The target is a Bro-N domain-containing protein from Xenorhabdus. The site lies toward its C-terminal end, an almost entirely helical surface where leucines, valines and aromatic rings sit among polar side chains.

Target sequence: MTSIAISKTNNTKQLTFRSTVFNPVSHANKVWFTAVELAKALGYKKSDAVNQIYERNSDEFTPAMTETLKLSVSEKSKGYEDNLQKTVRIFSLRGAHLVAMFSKTSVAKEFRKWVLDILDREIEKGGNIDLSSELRNANALYKNLMHLKDAWDTLNPHLSVLTPDIAHAFNGAFSNVSGPVLALKNGLERKASY

The starting design is an 80-residue minibinder with three helices: DDDDNVDYSQMPEDDFNLAIGVAELALLFLATIMSLVKEFSKSDDPEVQAHVKAIKDEVDLEKLYRRIEKFYRQLMKRFQ

Predicted starting complex, target first:
């Protein structure tokens, strides 16, 4: 069982479906809903209904769709405070959609459509990842290395005659740094293409 | 040129360390080569003088040194 403590430090917007207000958990750069929130949104009277759906169909859920988290809960009830860690199951947007596929409640069809609309917005936002600063930095490093390479290609024939041991040492050192720099630049260009 | 004002303050640590290493190695390279060219320029050997002339004619070592030094200073701003 994987256990992760989550603090709500991000400015995650509330999401509303009909009369249910979600306070999504930001975890692994994704939006997640608790099983209790989903049960309410899908119109279930019992708050454990979604956990039961999961348990009966757990073979269809991937780790990317659902996780179990431990949350620190501070609860005041009738004049005293109770600090407990509670185990909470959370579902990603895809996990919530799958839960709703197994749901027979009258609102489940509308909920699935609502989740898909959110997923489309998140995909559009994620598809516009701006790597321009990182790519500019890698290009600047690569550009400086290529200026050095051009100069070295010109210097090497002369230094190989004048001071061959020093020329060999420089050629080795240049070869050692060229590979990592090129790998960095190529890696960032590949990511920027997707 | 746009690389005159590149901000490296948020560069990932491993990439930043690579950039620092490359810049420091390049500065050592160029300083060593400029020192060697200066010493070989004192030679009476005509063949040595021909090689020194070819280097000076075809590579502006001081310009390249200033370019790399500027790159290094921009990287070093992260430690301020």
């Amino acid at each position: 069982m994987t256990s992760i403590a989550i603090s709500k430090t991000n400015n995650t917007k509330q999401l509303t479906f009909r009369s249910t207000v979600f306070n999504p958990v930001s975890h692994a750069n994704k939006v997640w809903f608790t099983a209790v929130e989903l049960a309410k949104a899908l119109g279930y009277k019992k708050s454990d209904a979604v956990n039961q759906i999961y348990e009966r169909n757990s073979d269809e859920f991937t780790p990317a769709m659902t996780e179990t988290l431990k949350l620190s809960v501070s609860e005041k009830s009738k004049g005293y405070e109770d600090n407990l860690q509670k185990t909470v199951r959370i579902f990603s947007l895809r996990g919530a959609h799958l839960v709703a596929m197994f749901s027979k409640t009258s609102v489940a069809k509308e909920f699935r459509k609502w989740v898909l609309d959110i997923l489309d917005r998140e995909i559009e936002k994620g598809g516009n990842i701006d790597l321009s600063s990182e790519l500019r930095n890698a290009n600047a490093l690569y550009k400086n290395l290529m200026h050095l390479k051009d100069a070295w290609d010109t210097l090497n024939p002369h230094l190989s005659v004048l001071t061959p041991d020093i020329a060999h040492a420089f050629n080795g050192a240049f070869s050692n740094v060229s590979g990592p720099v090129l790998a960095l630049k190529n890696g960032l260009e590949r990511k920027a293409s997707y | 040129d746009d690389d005159d004002n590149v901000d490296y303050s948020q560069m990932p640590e491993d990439d930043f360390n690579l950039a620092i290493g490359v810049a420091e190695l390049a500065l050592l390279f160029l300083a060593t080569i400029m020192s060697l060219v200066k010493e070989f320029s004192k030679s009476d050997d005509p063949e040595v003088q021909a090689h020194v002339k070819a280097i000076k004619d075809e590579v502006d070592l001081e310009k390249l040194y200033r370019r790399i030094e500027k790159f290094y200073r921009q990287l070093m701003k992260r430690f301020q």

Every structure and every effect on binding described here is computed, and none is measured. The site runs from R136 to L184, so residues in that range are the target's, and those numbered up to 80 are the binder's. Each mutant is built on the current lead and compared with it, beginning with the starting design.

L25K, in helix 1, ranks worse than the starting design and is set aside. The leucine rests against the target's A173 and V177, both small and nonpolar. The mutant cannot be placed reliably on the target, so the lysine's contacts are unknown, but a charged amine would probably be costly to bury there.

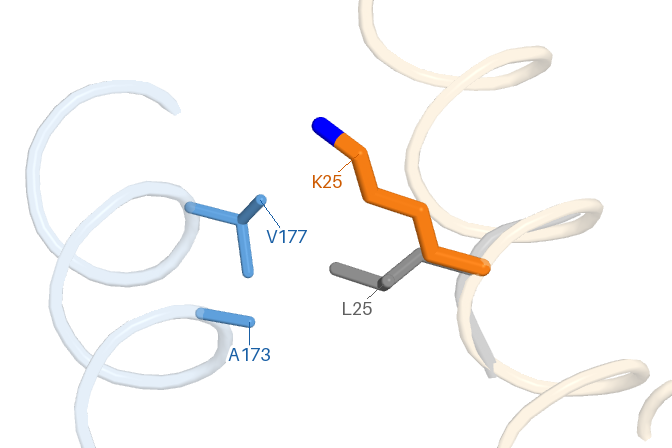
L25K laid onto the earlier design's pose near A173 and V177, with the old side chain in gray, the new one in orange and target residues in blue. The close-ups each come from a single predicted structure, whose polar contacts are dashed; the description keeps to bonds found in a majority of the models.

F29E, one turn along the same helix, scores far below the starting design. F29 lies against the target's F170 and F174, forming an aromatic cluster across the interface. Again the mutant has no dependable bound model. The likely trouble is that glutamate both removes the ring and brings a carboxylate to a patch with little to compensate its charge.

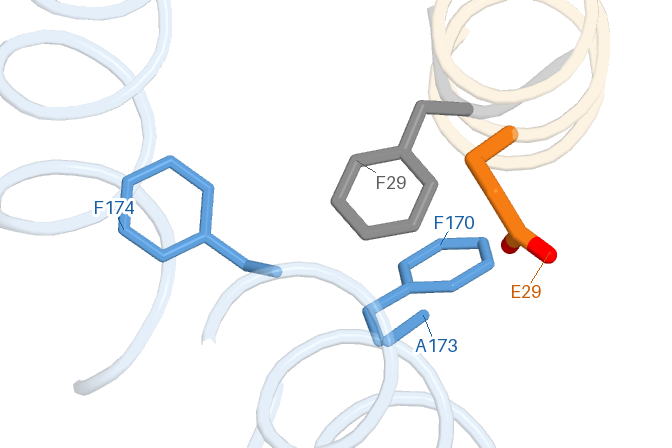
F29E laid onto the earlier design's pose, with target residues F170, A173 and F174.

I33T, also in helix 1, ranks far better and becomes the current lead. The isoleucine contacts the target's L155, L159 and F170, whereas threonine only grazes the leucines. Meanwhile the binder's L25 gains F170 and F174, and L28 reaches F170. My reading is that isoleucine is too bulky here, and that a smaller side chain lets the neighboring part of the helix settle onto the aromatic patch.

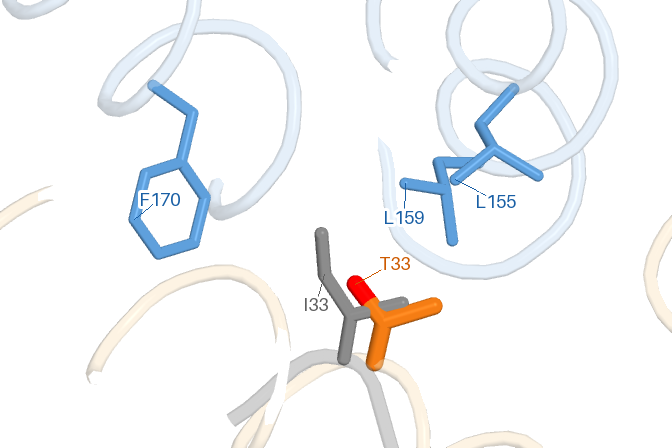
I33T with target residues L155, L159 and F170.

L25I, made with T33 in place, is expected to hurt binding and is not kept. In the current lead, L25 spans the target's F170, A173, F174 and V177, while isoleucine retains only A173. The two side chains are alike in size and hydrophobicity, which points to shape: branching next to the backbone seems to put the bulk where it cannot cover this patch.

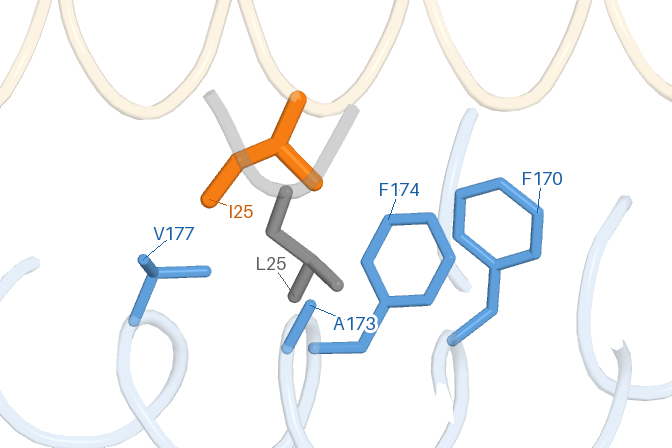
L25I beside the target's F170, A173, F174 and V177.

E58G, at the end of helix 2, scores above the current lead and is carried forward with I33T. The glutamate leans on the target's T154 and hydrogen-bonds to H158. Glycine gives up that bond and hardly reaches T154, while the binder's M11 regains a contact with N137. The local contacts do not explain the gain, though glycine may ease the turn out of the helix.

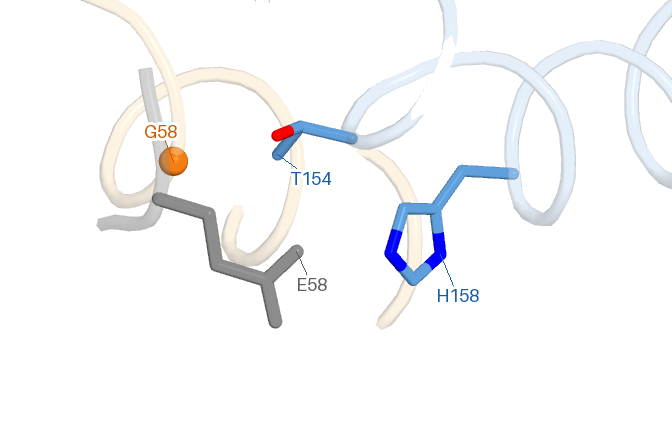
E58G with target residues T154 and H158.

D2F, in the N-terminal loop, ranks worse, so the aspartate stays. D2 only brushes the target's K143, and the phenylalanine lies against N144 instead. With that change the binder's Y8 loses A140, and R67 loses both its hydrogen bond to N144 and its contact with H147. The ring appears to disturb a polar arrangement worth more than the contact it adds.

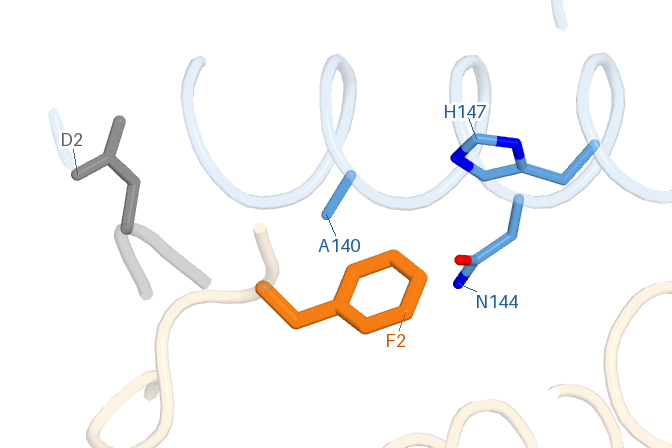
D2F with the old binder laid onto the new pose, showing target residues A140, N144 and H147.

L18I, in helix 1, scores below the current lead. Leucine bridges the target's L141, P180 and V181, and isoleucine keeps the latter pair but lets go of L141. The binder also shifts on the target, separating V6 from N137 and V22 from V177. As at position 25, moving the branch point seems enough to spoil the fit.

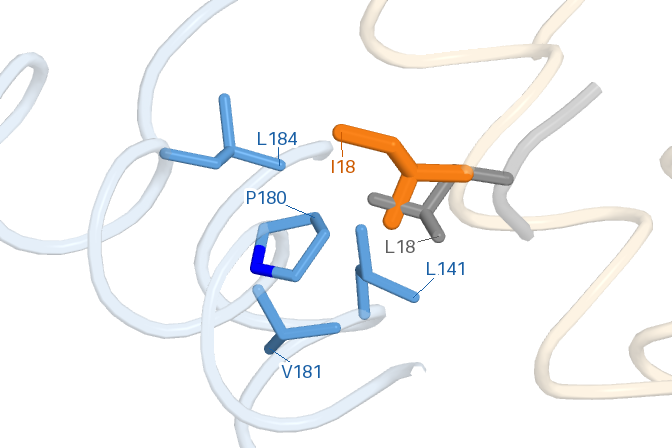
L18I among target residues L141, P180, V181 and L184.

A26G, in the middle of helix 1, is expected to help, and it joins I33T and E58G in the current lead. The alanine methyl sits against the target's L148, which glycine scarcely meets. Around it, the binder's V22 gains L145, L30 gains L148, and F29 trades L155 and L159 for A151. Glycine usually costs helix stability, so I infer that removing the methyl allows a better seating that outweighs the cost.

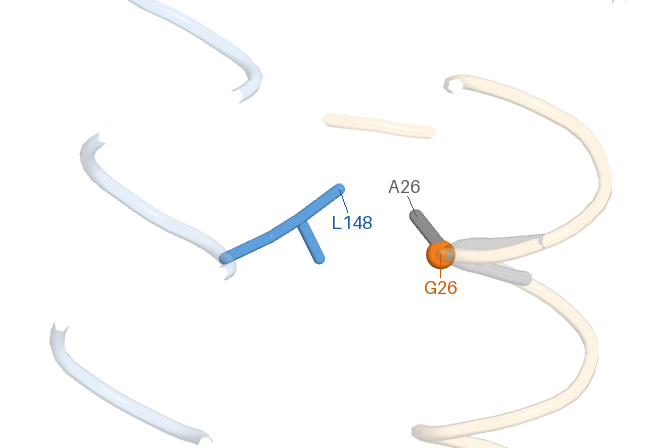
A26G opposite the target's L148.

H51F, in helix 2, ranks about level with the current lead and is not adopted. The histidine hydrogen-bonds to the target's H158 and nestles against H158, V161 and L162. Phenylalanine cannot form that bond, and it contacts L155, H158, L159 and L162. Elsewhere the binder's E47 picks up V161 and L162 and D3 picks up A140, while L25 loses V177 and I55 loses H158. These gains and losses plausibly cancel.

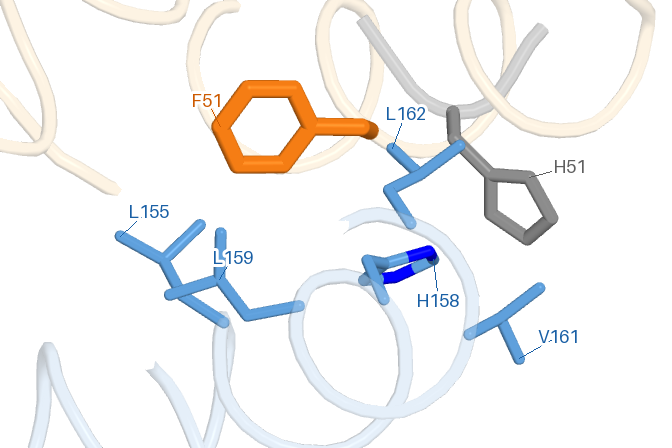
H51F with target residues L155, H158, L159, V161 and L162.

H51Y is expected to make little difference, and histidine remains. Tyrosine covers the same target residues, H158, V161 and L162, without the hydrogen bond to H158. Together with the phenylalanine mutant, this suggests that the bond is dispensable when another ring occupies the position.

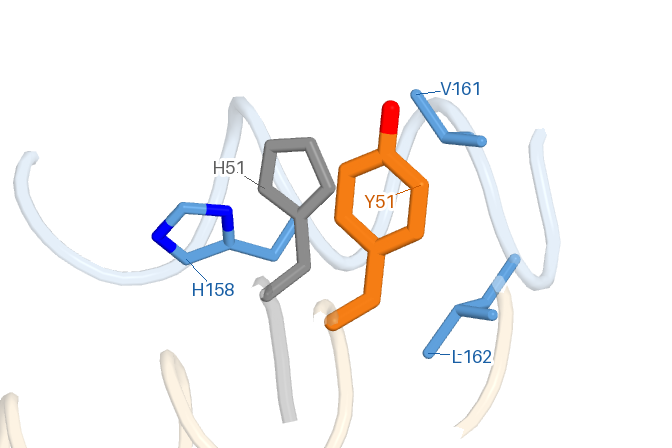
H51Y beside the target's H158, V161 and L162.

A54V, a turn further along helix 2, scores about the same as the current lead, which stands. Alanine and valine both touch the target's H158, and the binder's distant V6 loses R136. The extra methyl groups find no new partner, so the position seems to tolerate the bulk without profiting from it.

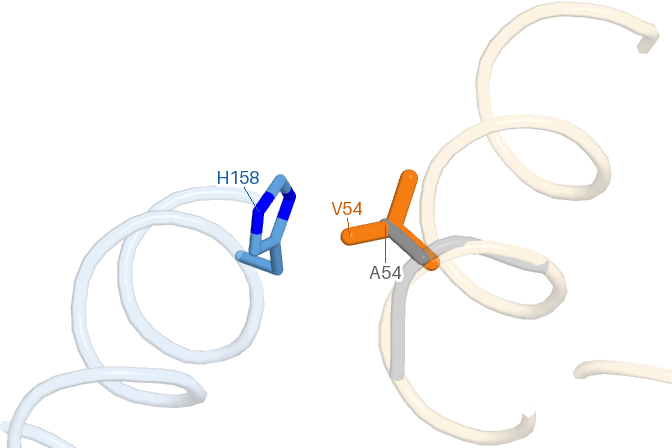
A54V next to target residue H158.

I68S, in helix 3, leaves the ranking essentially unchanged and is not carried forward. Isoleucine contacts the target's N144 and L148, while serine makes only a glancing approach to L148. The binder's D1 gains a salt bridge with K143, but V6 loses R136, L25 loses V177 and L64 loses H147. Either the salt bridge compensates, or I68 contributes less than its contacts suggest.

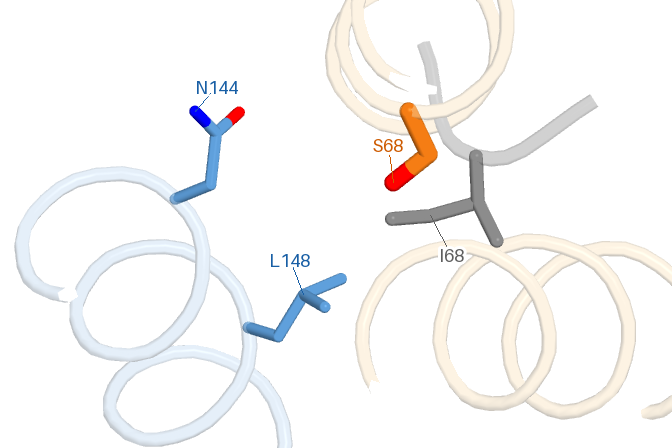
I68S with target residues N144 and L148.

F71Q, also in helix 3, ranks worse than the current lead. The phenylalanine covers the target's L141 and N144. Glutamine stays against N144 and hydrogen-bonds to it, and the binder's D7 adds a backbone hydrogen bond to N137, but position 71 no longer reaches L141. The new polar bonds apparently do not repay the loss of nonpolar cover over that leucine.

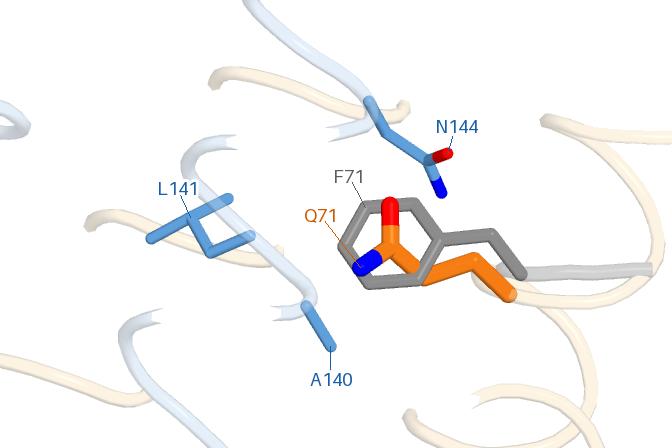
F71Q near the target's A140, L141 and N144.

L28F, back in helix 1, scores on a par with the current lead, so leucine is retained. Both side chains rest on the target's F170. The ring reaches nothing new, and pairing it with another aromatic seems to offer no more than the leucine already provides.

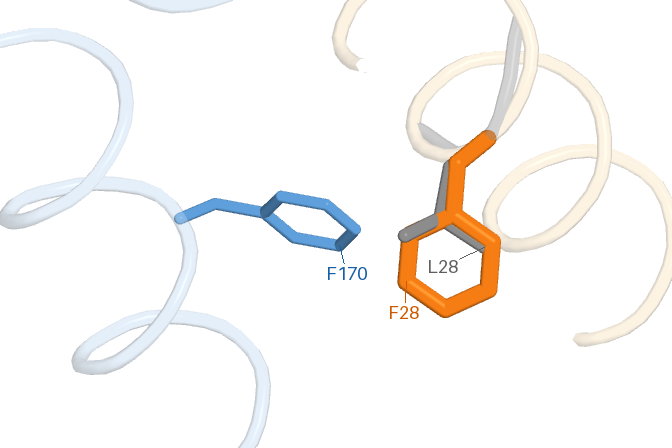
L28F with target residue F170.

L28Y is expected neither to help nor to hurt appreciably, and the current lead stays. Tyrosine also meets F170, and its hydroxyl finds no hydrogen-bonding partner on the target. With leucine, phenylalanine and tyrosine ranking alike, position 28 probably has room to spare.

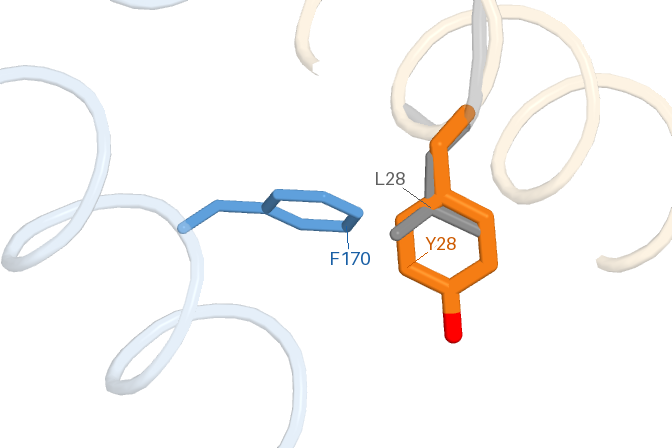
L28Y alongside the target's F170.

The best design overall carries A26G, I33T and E58G. It ranks far better than the starting design, and its interface is predicted with confidence.

Final sequence: DDDDNVDYSQMPEDDFNLAIGVAELGLLFLATTMSLVKEFSKSDDPEVQAHVKAIKDGVDLEKLYRRIEKFYRQLMKRFQ

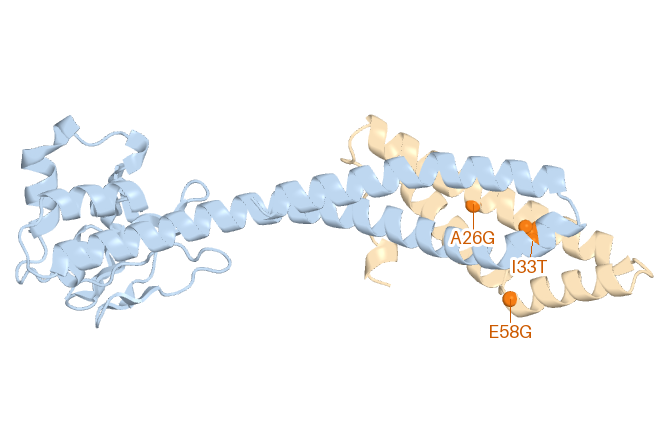
The whole final complex, with the target in pale blue, the binder in pale orange and the side chains that differ from the start as orange spheres.

The predictions favor a binder that lays a closely fitted, mostly nonpolar face of helix 1 along this site. They prefer leucine at 18, against the target's L141, P180 and V181, and leucine at 25, across F170, A173, F174 and V177. Phenylalanine suits position 29, where it meets A151, W152, F170 and F174, and also position 71 in helix 3, where it covers L141, although each was compared only with a polar or charged replacement.

Beside these anchors, the predictions favor small residues: glycine at 26 and, most strongly, threonine at 33, both of which appear to let neighboring side chains reach the target. Glycine is also preferred at 58, for less evident reasons. There is more latitude at 28, which accepts leucine or an aromatic, and at 51, which accepts each ring tried. Alanine and valine rank alike at 54, as do isoleucine and serine at 68.

The changes to avoid, on these predictions, are charge at 25 or 29, isoleucine in place of leucine at 18 or 25, a bulky ring at 2, and trading the nonpolar contact at 71 for a hydrogen bond. On this surface, a side chain is best judged by how well it lets the whole binder sit, as well as by what it touches itself.